Designing a minibinder against a RimI-like acetylase

The target is the ribosomal protein S18 acetylase RimI-like enzyme from Spirosomataceae.

Target sequence: MSVSIQPATFHDAQALRDLSEQTFIDTYAVYNTPENMEKHISTKFTLKQIQAELEDTSVQYLLLKKAEQLIGFTKLVKNHAPKELSSENAIEIERFYVDKAFHGQNLGKHLMNESLDWCKNSGFKTVWLGVWEENTRALQFYTKMGFEKVGEHVFVLGTEVQNDYVMAKSI

Starting binder: MKLSREELEALLKEFVELFLRARKNSDFSEMYSPRESLERAYYAAVAYLKAQGIDFDEEEFEEIKRELEDKLFS

This is the structural model for those sequences.
Amino acid sequence: MSVSIQPATFHDAQALRDLSEQTFIDTYAVYNTPENMEKHISTKFTLKQIQAELEDTSVQYLLLKKAEQLIGFTKLVKNHAPKELSSENAIEIERFYVDKAFHGQNLGKHLMNESLDWCKNSGFKTVWLGVWEENTRALQFYTKMGFEKVGEHVFVLGTEVQNDYVMAKSI
Amino acid sequence: MKLSREELEALLKEFVELFLRARKNSDFSEMYSPRESLERAYYAAVAYLKAQGIDFDEEEFEEIKRELEDKLFS
């Protein structure tokens, strides 16, 4: 089964938006919005966000395709680092996604390896991400991929408190 | 009646808390930053207000979003 990873261009905005819509469905349903309005609003502001990101030179999307079908992506933010790391030559994985229909095909590992290779070939020395401290499956996956905990970040808003582990890998 | 700045801020915070909690239910095949949660929350709140026919200042709401982003992630 042939898959490829390639940098996104502005022409990929609609396909990337279409795939990303799945990531909003469960969260959006909480607000019981009218079905006829939900699709239009979701389409509008998701596409604008992605279009702006594709024009932002500090942001890089890498697309996972099976033939012509977009089935996953990595969103990278260049030269951005938490306080635990030097911002020079650091890059953040801000989003990482593989379509649920293609789980069980080891595509998460493939996407991560190719994303790390892209980062290394682009001159970055450190890749990092934040993972919620109790997300055991994500922590196991990133640890297996060679990431190590280098810090913690606490986010507090109202009654919601999250503690993320800062996970980093030298490349 | 147009929502006040204080009402918009309170609404946004409620949506952001919800979307931050939703982030806790992700698995390894979908990971995203808390900044992404704020973006999702903002657009969901805008959609909610428009679907309910509630009047509000869109530019002011975007400004409130940016202020919250600075407080949480700067």
């Amino acid at each position: 089964m042939s898959v490829s990873i390639q940098p996104a261009t502005f022409h990929d905005a609609q396909a990337l938006r279409d795939l990303s819509e799945q990531t909003f469905i469960d969260t959006y349903a909480v607000y019981n919005t009218p079905e006829n309005m939900e699709k239009h609003i979701s389409t509008k502001f998701t596409l604008k966000q992605i279009q702006a990101e594709l024009e932002d030179t500090s942001v890089q999307y890498l697309l996972l395709k099976k033939a012509e079908q977009l089935i996953g992506f990595t969103k990278l933010v260049k030269n951005h680092a938490p306080k635990e790391l030097s911002s020079e030559n650091a890059i953040e994985i801000e989003r990482f996604y593989v379509d649920k229909a293609f789980h069980g095909q080891n595509l998460g590992k493939h996407l991560m390896n190719e994303s790390l290779d892209w980062c290394k070939n682009s001159g970055f020395k450190t890749v990092w991400l934040g993972v919620w401290e109790e997300n055991t499956r994500a922590l196991q996956f990133y640890t297996k991929m060679g990431f190590e905990k280098v810090g913690e970040h606490v986010f507090v808003l109202g009654t919601e408190v999250q503690n993320d582990y800062v996970m980093a890998k030298s490349i | 009646m147009k929502l006040s700045r204080e009402e918009l801020e309170a609404l946004l915070k409620e949506f952001v808390e919800l979307f931050l909690r939703a982030r806790k239910n992700s698995d390894f095949s979908e990971m995203y930053s808390p900044r992404e949660s704020l973006e999702r929350a903002y657009y969901a709140a805008v959609a909610y207000l428009k679907a309910q026919g509630i009047d509000f200042d869109e530019e002011e709401f975007e400004e409130i979003k940016r202020e919250l982003e600075d407080k949480l992630f700067s």

All structures here are computer models, and all binding effects are predicted from them rather than measured.

1. The starting binder is the first template, the best design so far on which mutations are made. Leu20→Lys + Glu30→Val + Tyr43→Ser changes residues that touch target Glu160 and Gln162, Thr23 and Tyr97, and Phe45, respectively. Predicted affinity falls. No reliable binding pose emerges, so the cause is unclear.

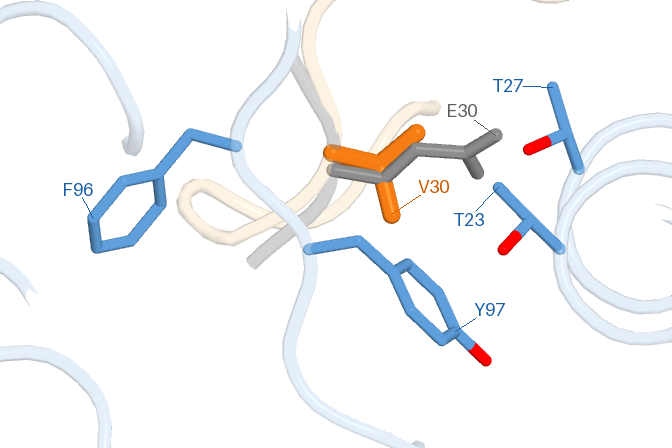
Glu30→Val near target Thr23 and Tyr97, with the old side chain gray, the new one orange and target residues blue. The close-ups each come from a single predicted structure, whose polar contacts are dashed; the description keeps to bonds found in a majority of the models.

2. Phe15→Trp + Val16→Asn + Ala22→Thr alters the first helix, where Phe15 meets target Tyr31, Val16 meets target Leu157 and Ala22 grazes target Thr27. Predicted affinity falls, and the pose is uncertain. Polar asparagine may be a poor partner for leucine.

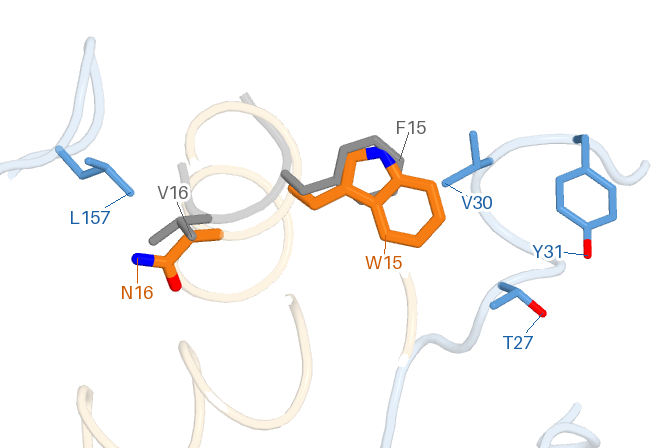
Phe15→Trp and Val16→Asn with target Tyr31 and Leu157.

3. Phe19→Tyr + Phe28→Ser + Met31→His replaces residues lying against target Thr27, Ala138 and Phe141, and Phe96, respectively. Predicted affinity rises, and this becomes the template. Tyr19 adds target Phe24, while Ser28 keeps only Phe141. His31, in the binder's short strand, retains backbone pairing with target Phe96, contacts Leu129 and hydrogen-bonds to the Ile93 backbone. That bond may anchor the strand, though no mutation is tested alone.

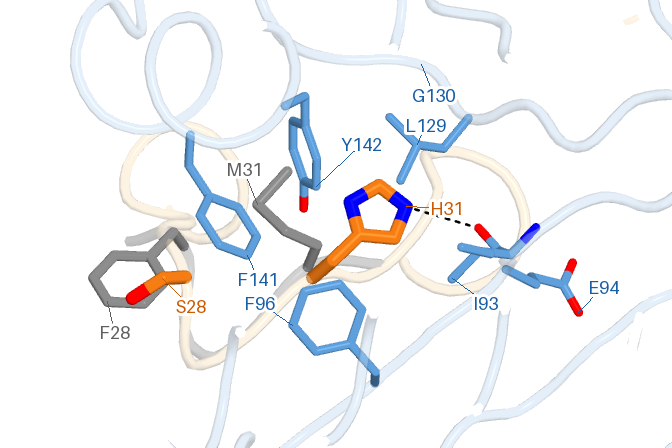
Met31→His and Phe28→Ser with target Ile93, Phe96, Leu129 and Phe141.

4. Next is Glu30→Val + Arg40→Met + Ala51→Tyr. Glu30 touches target Thr23 and Tyr97, Arg40 lies on target Phe24 near like-charged Arg95, and Ala51 skims target His40. Predicted affinity falls. Met40 gains target Tyr28, but Val30 loses Thr23 and binder Glu14 and Phe15 release target Tyr31, perhaps outweighing any relief of repulsion.

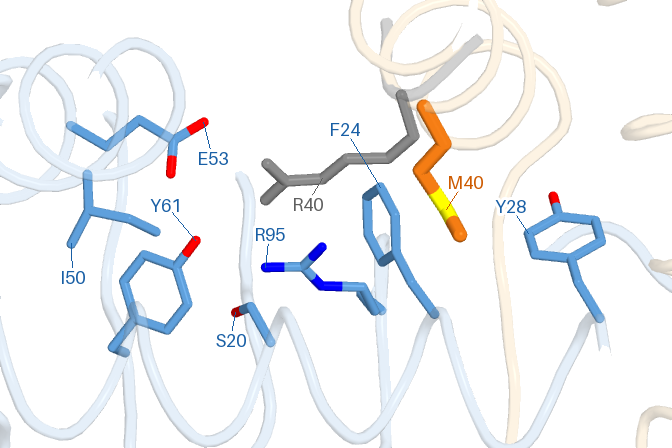
Arg40→Met with target Phe24, Tyr28 and Arg95.

5. In Phe15→Trp + Asn25→Lys + Arg40→Phe, the outgoing residues meet target Tyr31, Asn135 (faintly) and Phe24, respectively. Predicted affinity is about unchanged, so the template stays. Trp15 shifts to target Tyr28, and Phe40 rests against target Phe24 and Arg95. Gains and losses elsewhere may cancel.

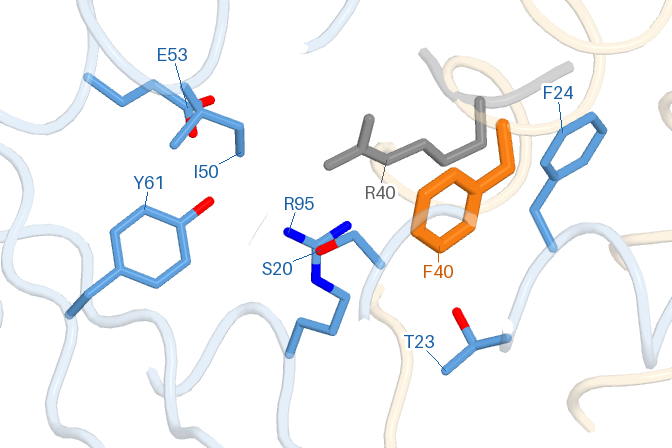
Arg40→Phe with target Phe24 and Arg95.

6. Val16→Tyr + Ser28→Trp enlarges side chains that touch target Leu157 and Phe141. The result is a fall in predicted affinity. Tyr16 keeps its partner, and Trp28 reaches target Val98, His103 and Gly108 as well as Phe141, while binder Lys24 loses a backbone hydrogen bond to target Asn135. These contacts do not readily explain the fall.

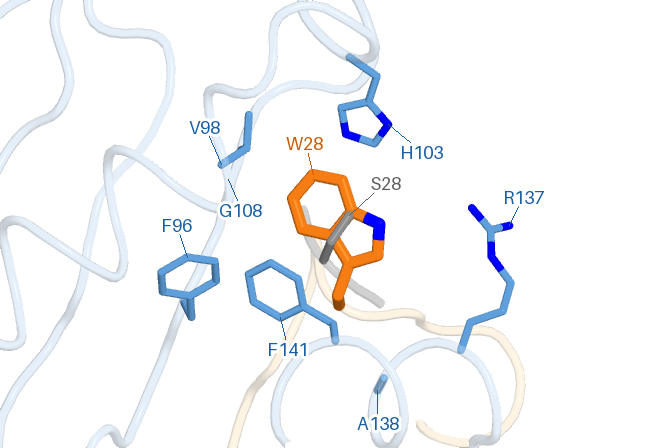
Ser28→Trp with target Val98, His103, Gly108 and Phe141.

7. Glu17→Arg + Arg23→Glu reverses two charges. Glu17 leans on target Leu157, while Arg23 forms a salt bridge with target Asp164 and a hydrogen bond to the Gly130 backbone. Predicted affinity falls sharply, leaving no dependable pose. Glutamate facing Asp164 would plausibly turn attraction into repulsion.

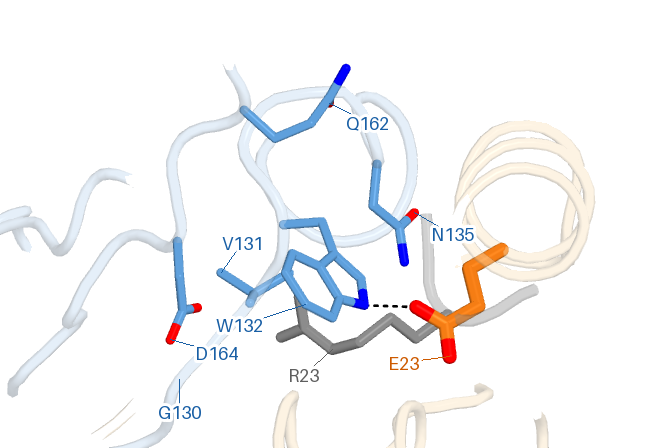
Arg23→Glu with target Gly130 and Asp164.

8. Glu30→Val + Tyr43→Ala trims one residue beside target Thr23 and Tyr97 and another beside target Gln49. Predicted affinity falls. Val30 keeps only Tyr97, Ala43 just brushes target Lys44, and binder Glu14 and Phe15 lose target Tyr31. The shorter side chains probably cover too little surface.

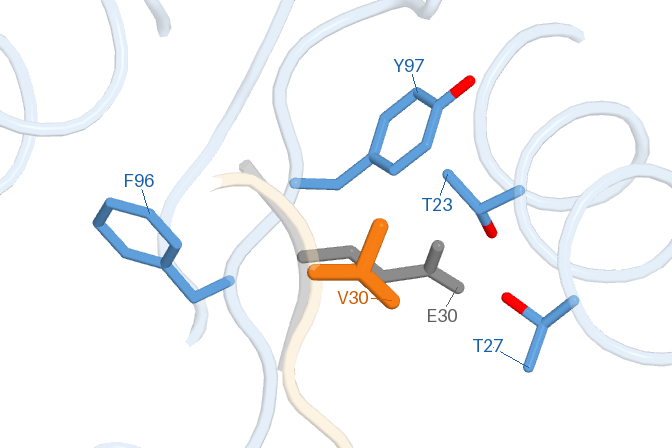
Glu30→Val with target Thr23 and Tyr97.

9. Now take Phe15→Ile + Leu18→Met + Ser29→Gln. Phe15 and Leu18 share target Tyr31, Leu18 also touches target Val30, and Ser29 pairs backbones with target Val98 beside His103. Predicted affinity falls. Gln29 adds target Gly108, but Met18 loses Val30 and binder His31 loses packing against target Phe96, suggesting a looser fit.

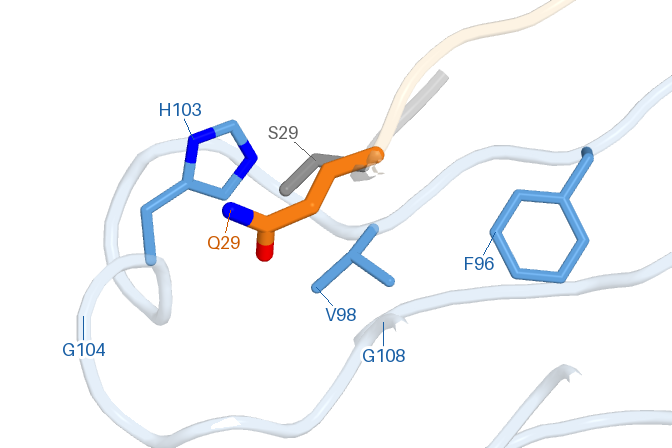
Ser29→Gln with target Val98, His103 and Gly108.

10. With Leu20→Tyr + Glu30→Arg + Tyr48→Ile, the original Leu20 grazes target Leu157 and Gln162, Glu30 meets target Thr23 and Tyr97, and Tyr48 meets target Tyr31. Predicted affinity falls steeply. The complex cannot be modelled with confidence, so crowding at binder position 20 or 30 is only a guess.

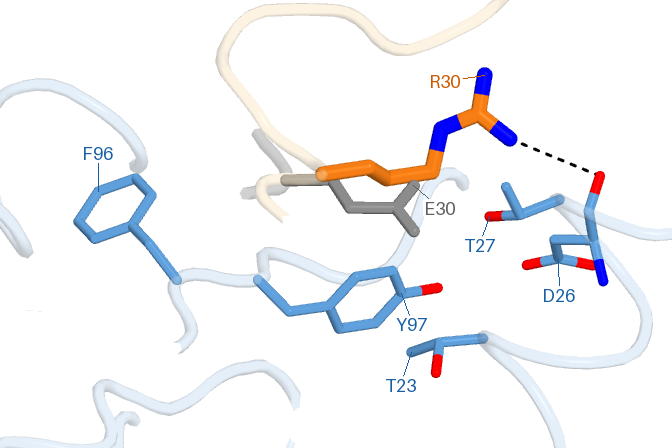
Glu30→Arg with target Thr23, Asp26 and Tyr97.

11. Tyr43→Ser + Gln52→Tyr changes the second helix, where Tyr43 rests on target Gln49 and Gln52 has no steady partner. Here predicted affinity falls. Both new residues make only glancing contacts, and binder Tyr48 loses target Tyr31. The added ring apparently fails to compensate for the one removed.

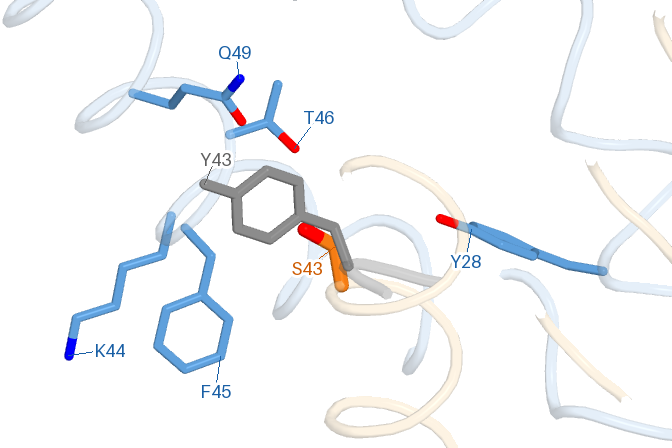
Tyr43→Ser with target Phe45, Thr46 and Gln49.

12. Arg23→Ser + Arg40→Asp + Ala44→Gly replaces the partners of target Gly130 and Asp164, Phe24, and Tyr28, respectively. A large fall in predicted affinity follows, with no trustworthy pose. Losing the Arg23 salt bridge and putting flexible glycine in a helix could both contribute.

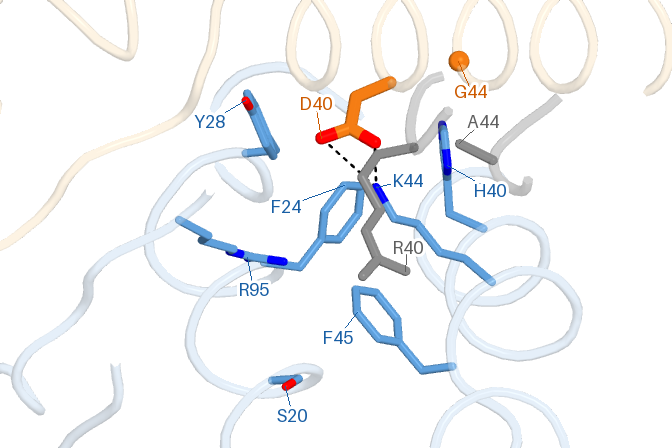
Arg40→Asp and Ala44→Gly with target Phe24, Tyr28 and Arg95.

13. Glu14→Leu + Ser33→Asp exchanges two hydrogen-bonding residues, which engage target Tyr31 and Glu94, respectively. Predicted affinity falls sharply, and the binder's placement is uncertain. Leucine's side chain cannot hydrogen-bond, and aspartate would probably repel Glu94.

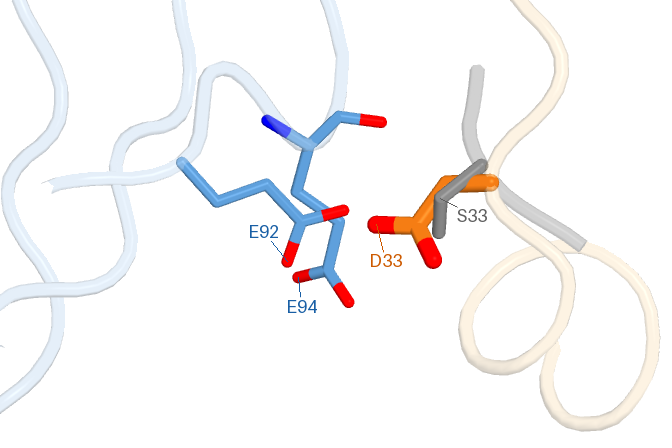
Ser33→Asp, laid onto the earlier design's pose, with target Glu92 and Glu94.

14. Asn25→Lys + Ser28→Trp changes residues that graze target Asn135 and touch target Phe141, respectively. Predicted affinity rises sharply, making this the template. Lys25 has no steady contact, whereas Trp28 nestles among target Phe96, Val98, His103, Gly108, Ala138 and Phe141, its backbone hydrogen-bonding to Tyr142. Filling this largely hydrophobic pocket with an indole ring is the likely benefit, although Lys25 may contribute. The same tryptophan appears in design 6, suggesting that Val16→Tyr is the liability there.

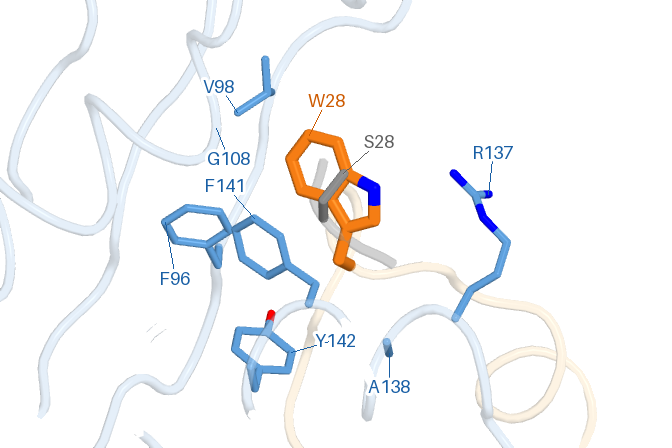
Ser28→Trp with target Phe96, Val98, Phe141 and Tyr142.

15. Phe15→Ala + Leu68→Pro replaces a ring against target Tyr31 and a third-helix residue skimming target Leu157. Predicted affinity falls heavily, without a convincing pose. Lost aromatic packing and a helix disrupted by proline are both plausible causes.

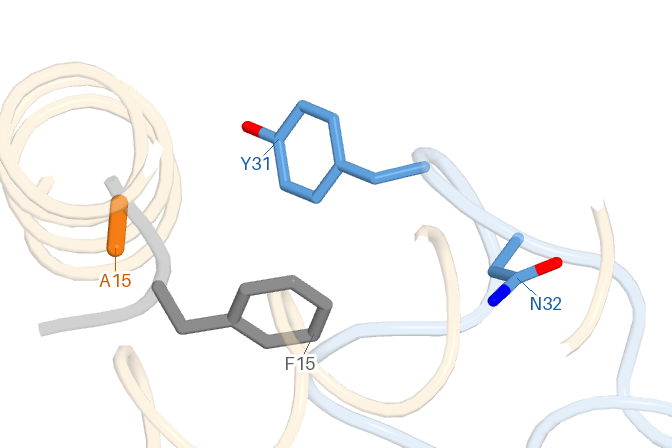
Phe15→Ala with target Tyr31 and Asn32.

16. Phe15→Val + Arg21→Ala changes the same ring and an arginine salt-bridged to target Glu160. Predicted affinity falls a long way. Val15 shifts to target Tyr28, and Ala21 hardly reaches Glu160. Trp15 makes a similar shift in design 5 without net cost, so the smaller side chain or the missing salt bridge seems more important.

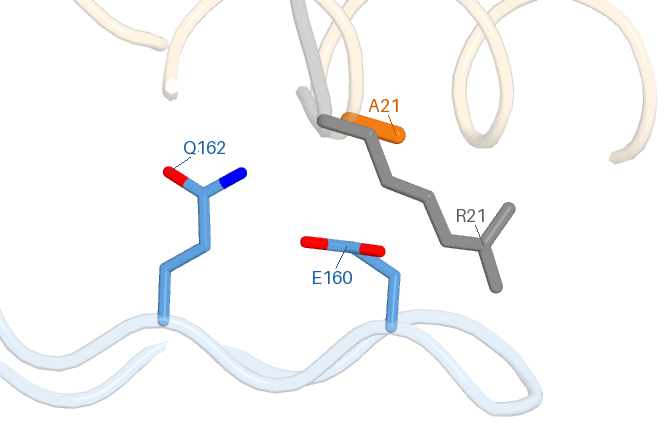
Arg21→Ala with target Glu160 and Gln162.

17. For Lys13→Ser + Trp28→Tyr + Phe73→Tyr, the template has Lys13 against target Leu157, Trp28 in its pocket and Phe73 against target Phe155. There is a steep fall in predicted affinity. Ser13 loses its contact, and Tyr73 keeps its own. Binder Tyr28 retains the bond to target Tyr142 but packs against only Ala138 and Phe141, probably underfilling the pocket.

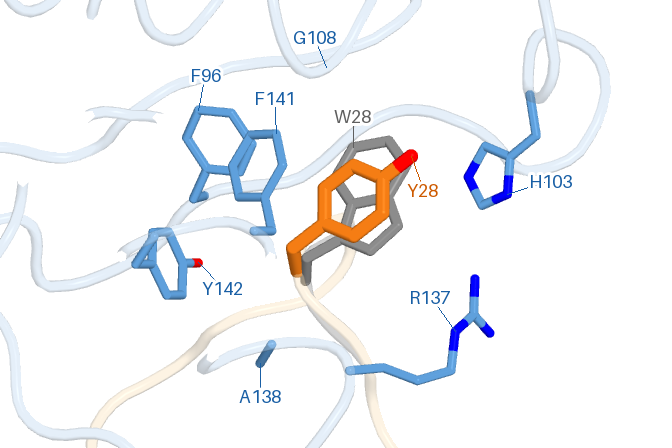
Trp28→Tyr with target Ala138, Phe141 and Tyr142.

18. Trp28→Gly + Arg40→Asp replaces the pocket residue and an arginine that now hydrogen-bonds to target Ser20, salt-bridges Glu21 and lies on Phe24. Predicted affinity falls sharply, and no pose is credible. Glycine would leave the pocket empty, and aspartate could repel Glu21.

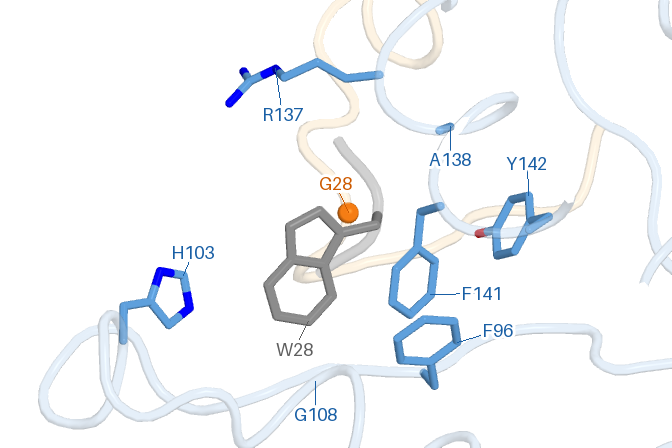
Trp28→Gly with target Phe96, His103 and Phe141.

The best overall is design 14, with predicted affinity far above the start. Relative to the starting binder, it carries Phe19→Tyr + Asn25→Lys + Phe28→Trp + Met31→His.

Final sequence: MKLSREELEALLKEFVELYLRARKKSDWSEHYSPRESLERAYYAAVAYLKAQGIDFDEEEFEEIKRELEDKLFS

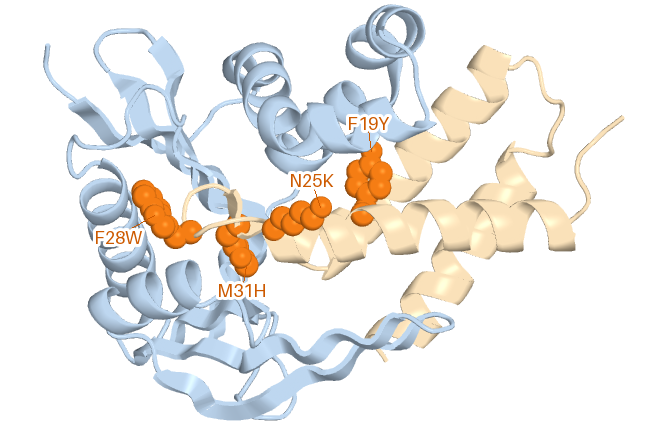
The final complex, with the target pale blue, the binder pale orange and side chains that differ from the start as orange spheres.

The predictions favor a binder whose loop and short strand pair with the target backbone at Glu94, Phe96 and Val98. Along that stretch, they favor tryptophan at binder position 28 to fill the pocket, glutamate at 30 against target Tyr97, histidine at 31 to bond with target Ile93, and a small, neutral serine at 33 beside target Glu94.

In the first helix, the favored pattern is Glu14, aromatic Phe15 and Leu18 around target Tyr31, compact Val16 against target Leu157, Tyr19 against target Phe24, and arginines at 21 and 23 facing target Glu160 and Asp164. In the second, Tyr43 covers target Phe45 and Gln49, and position 40 appears to suit a large side chain.

Since the mutations always come in groups, these preferences are inferences. They argue against placing acids opposite the target's acids, shrinking the side chains at binder positions 15 and 43, replacing Trp28 with something smaller, and putting proline or glycine inside the helices.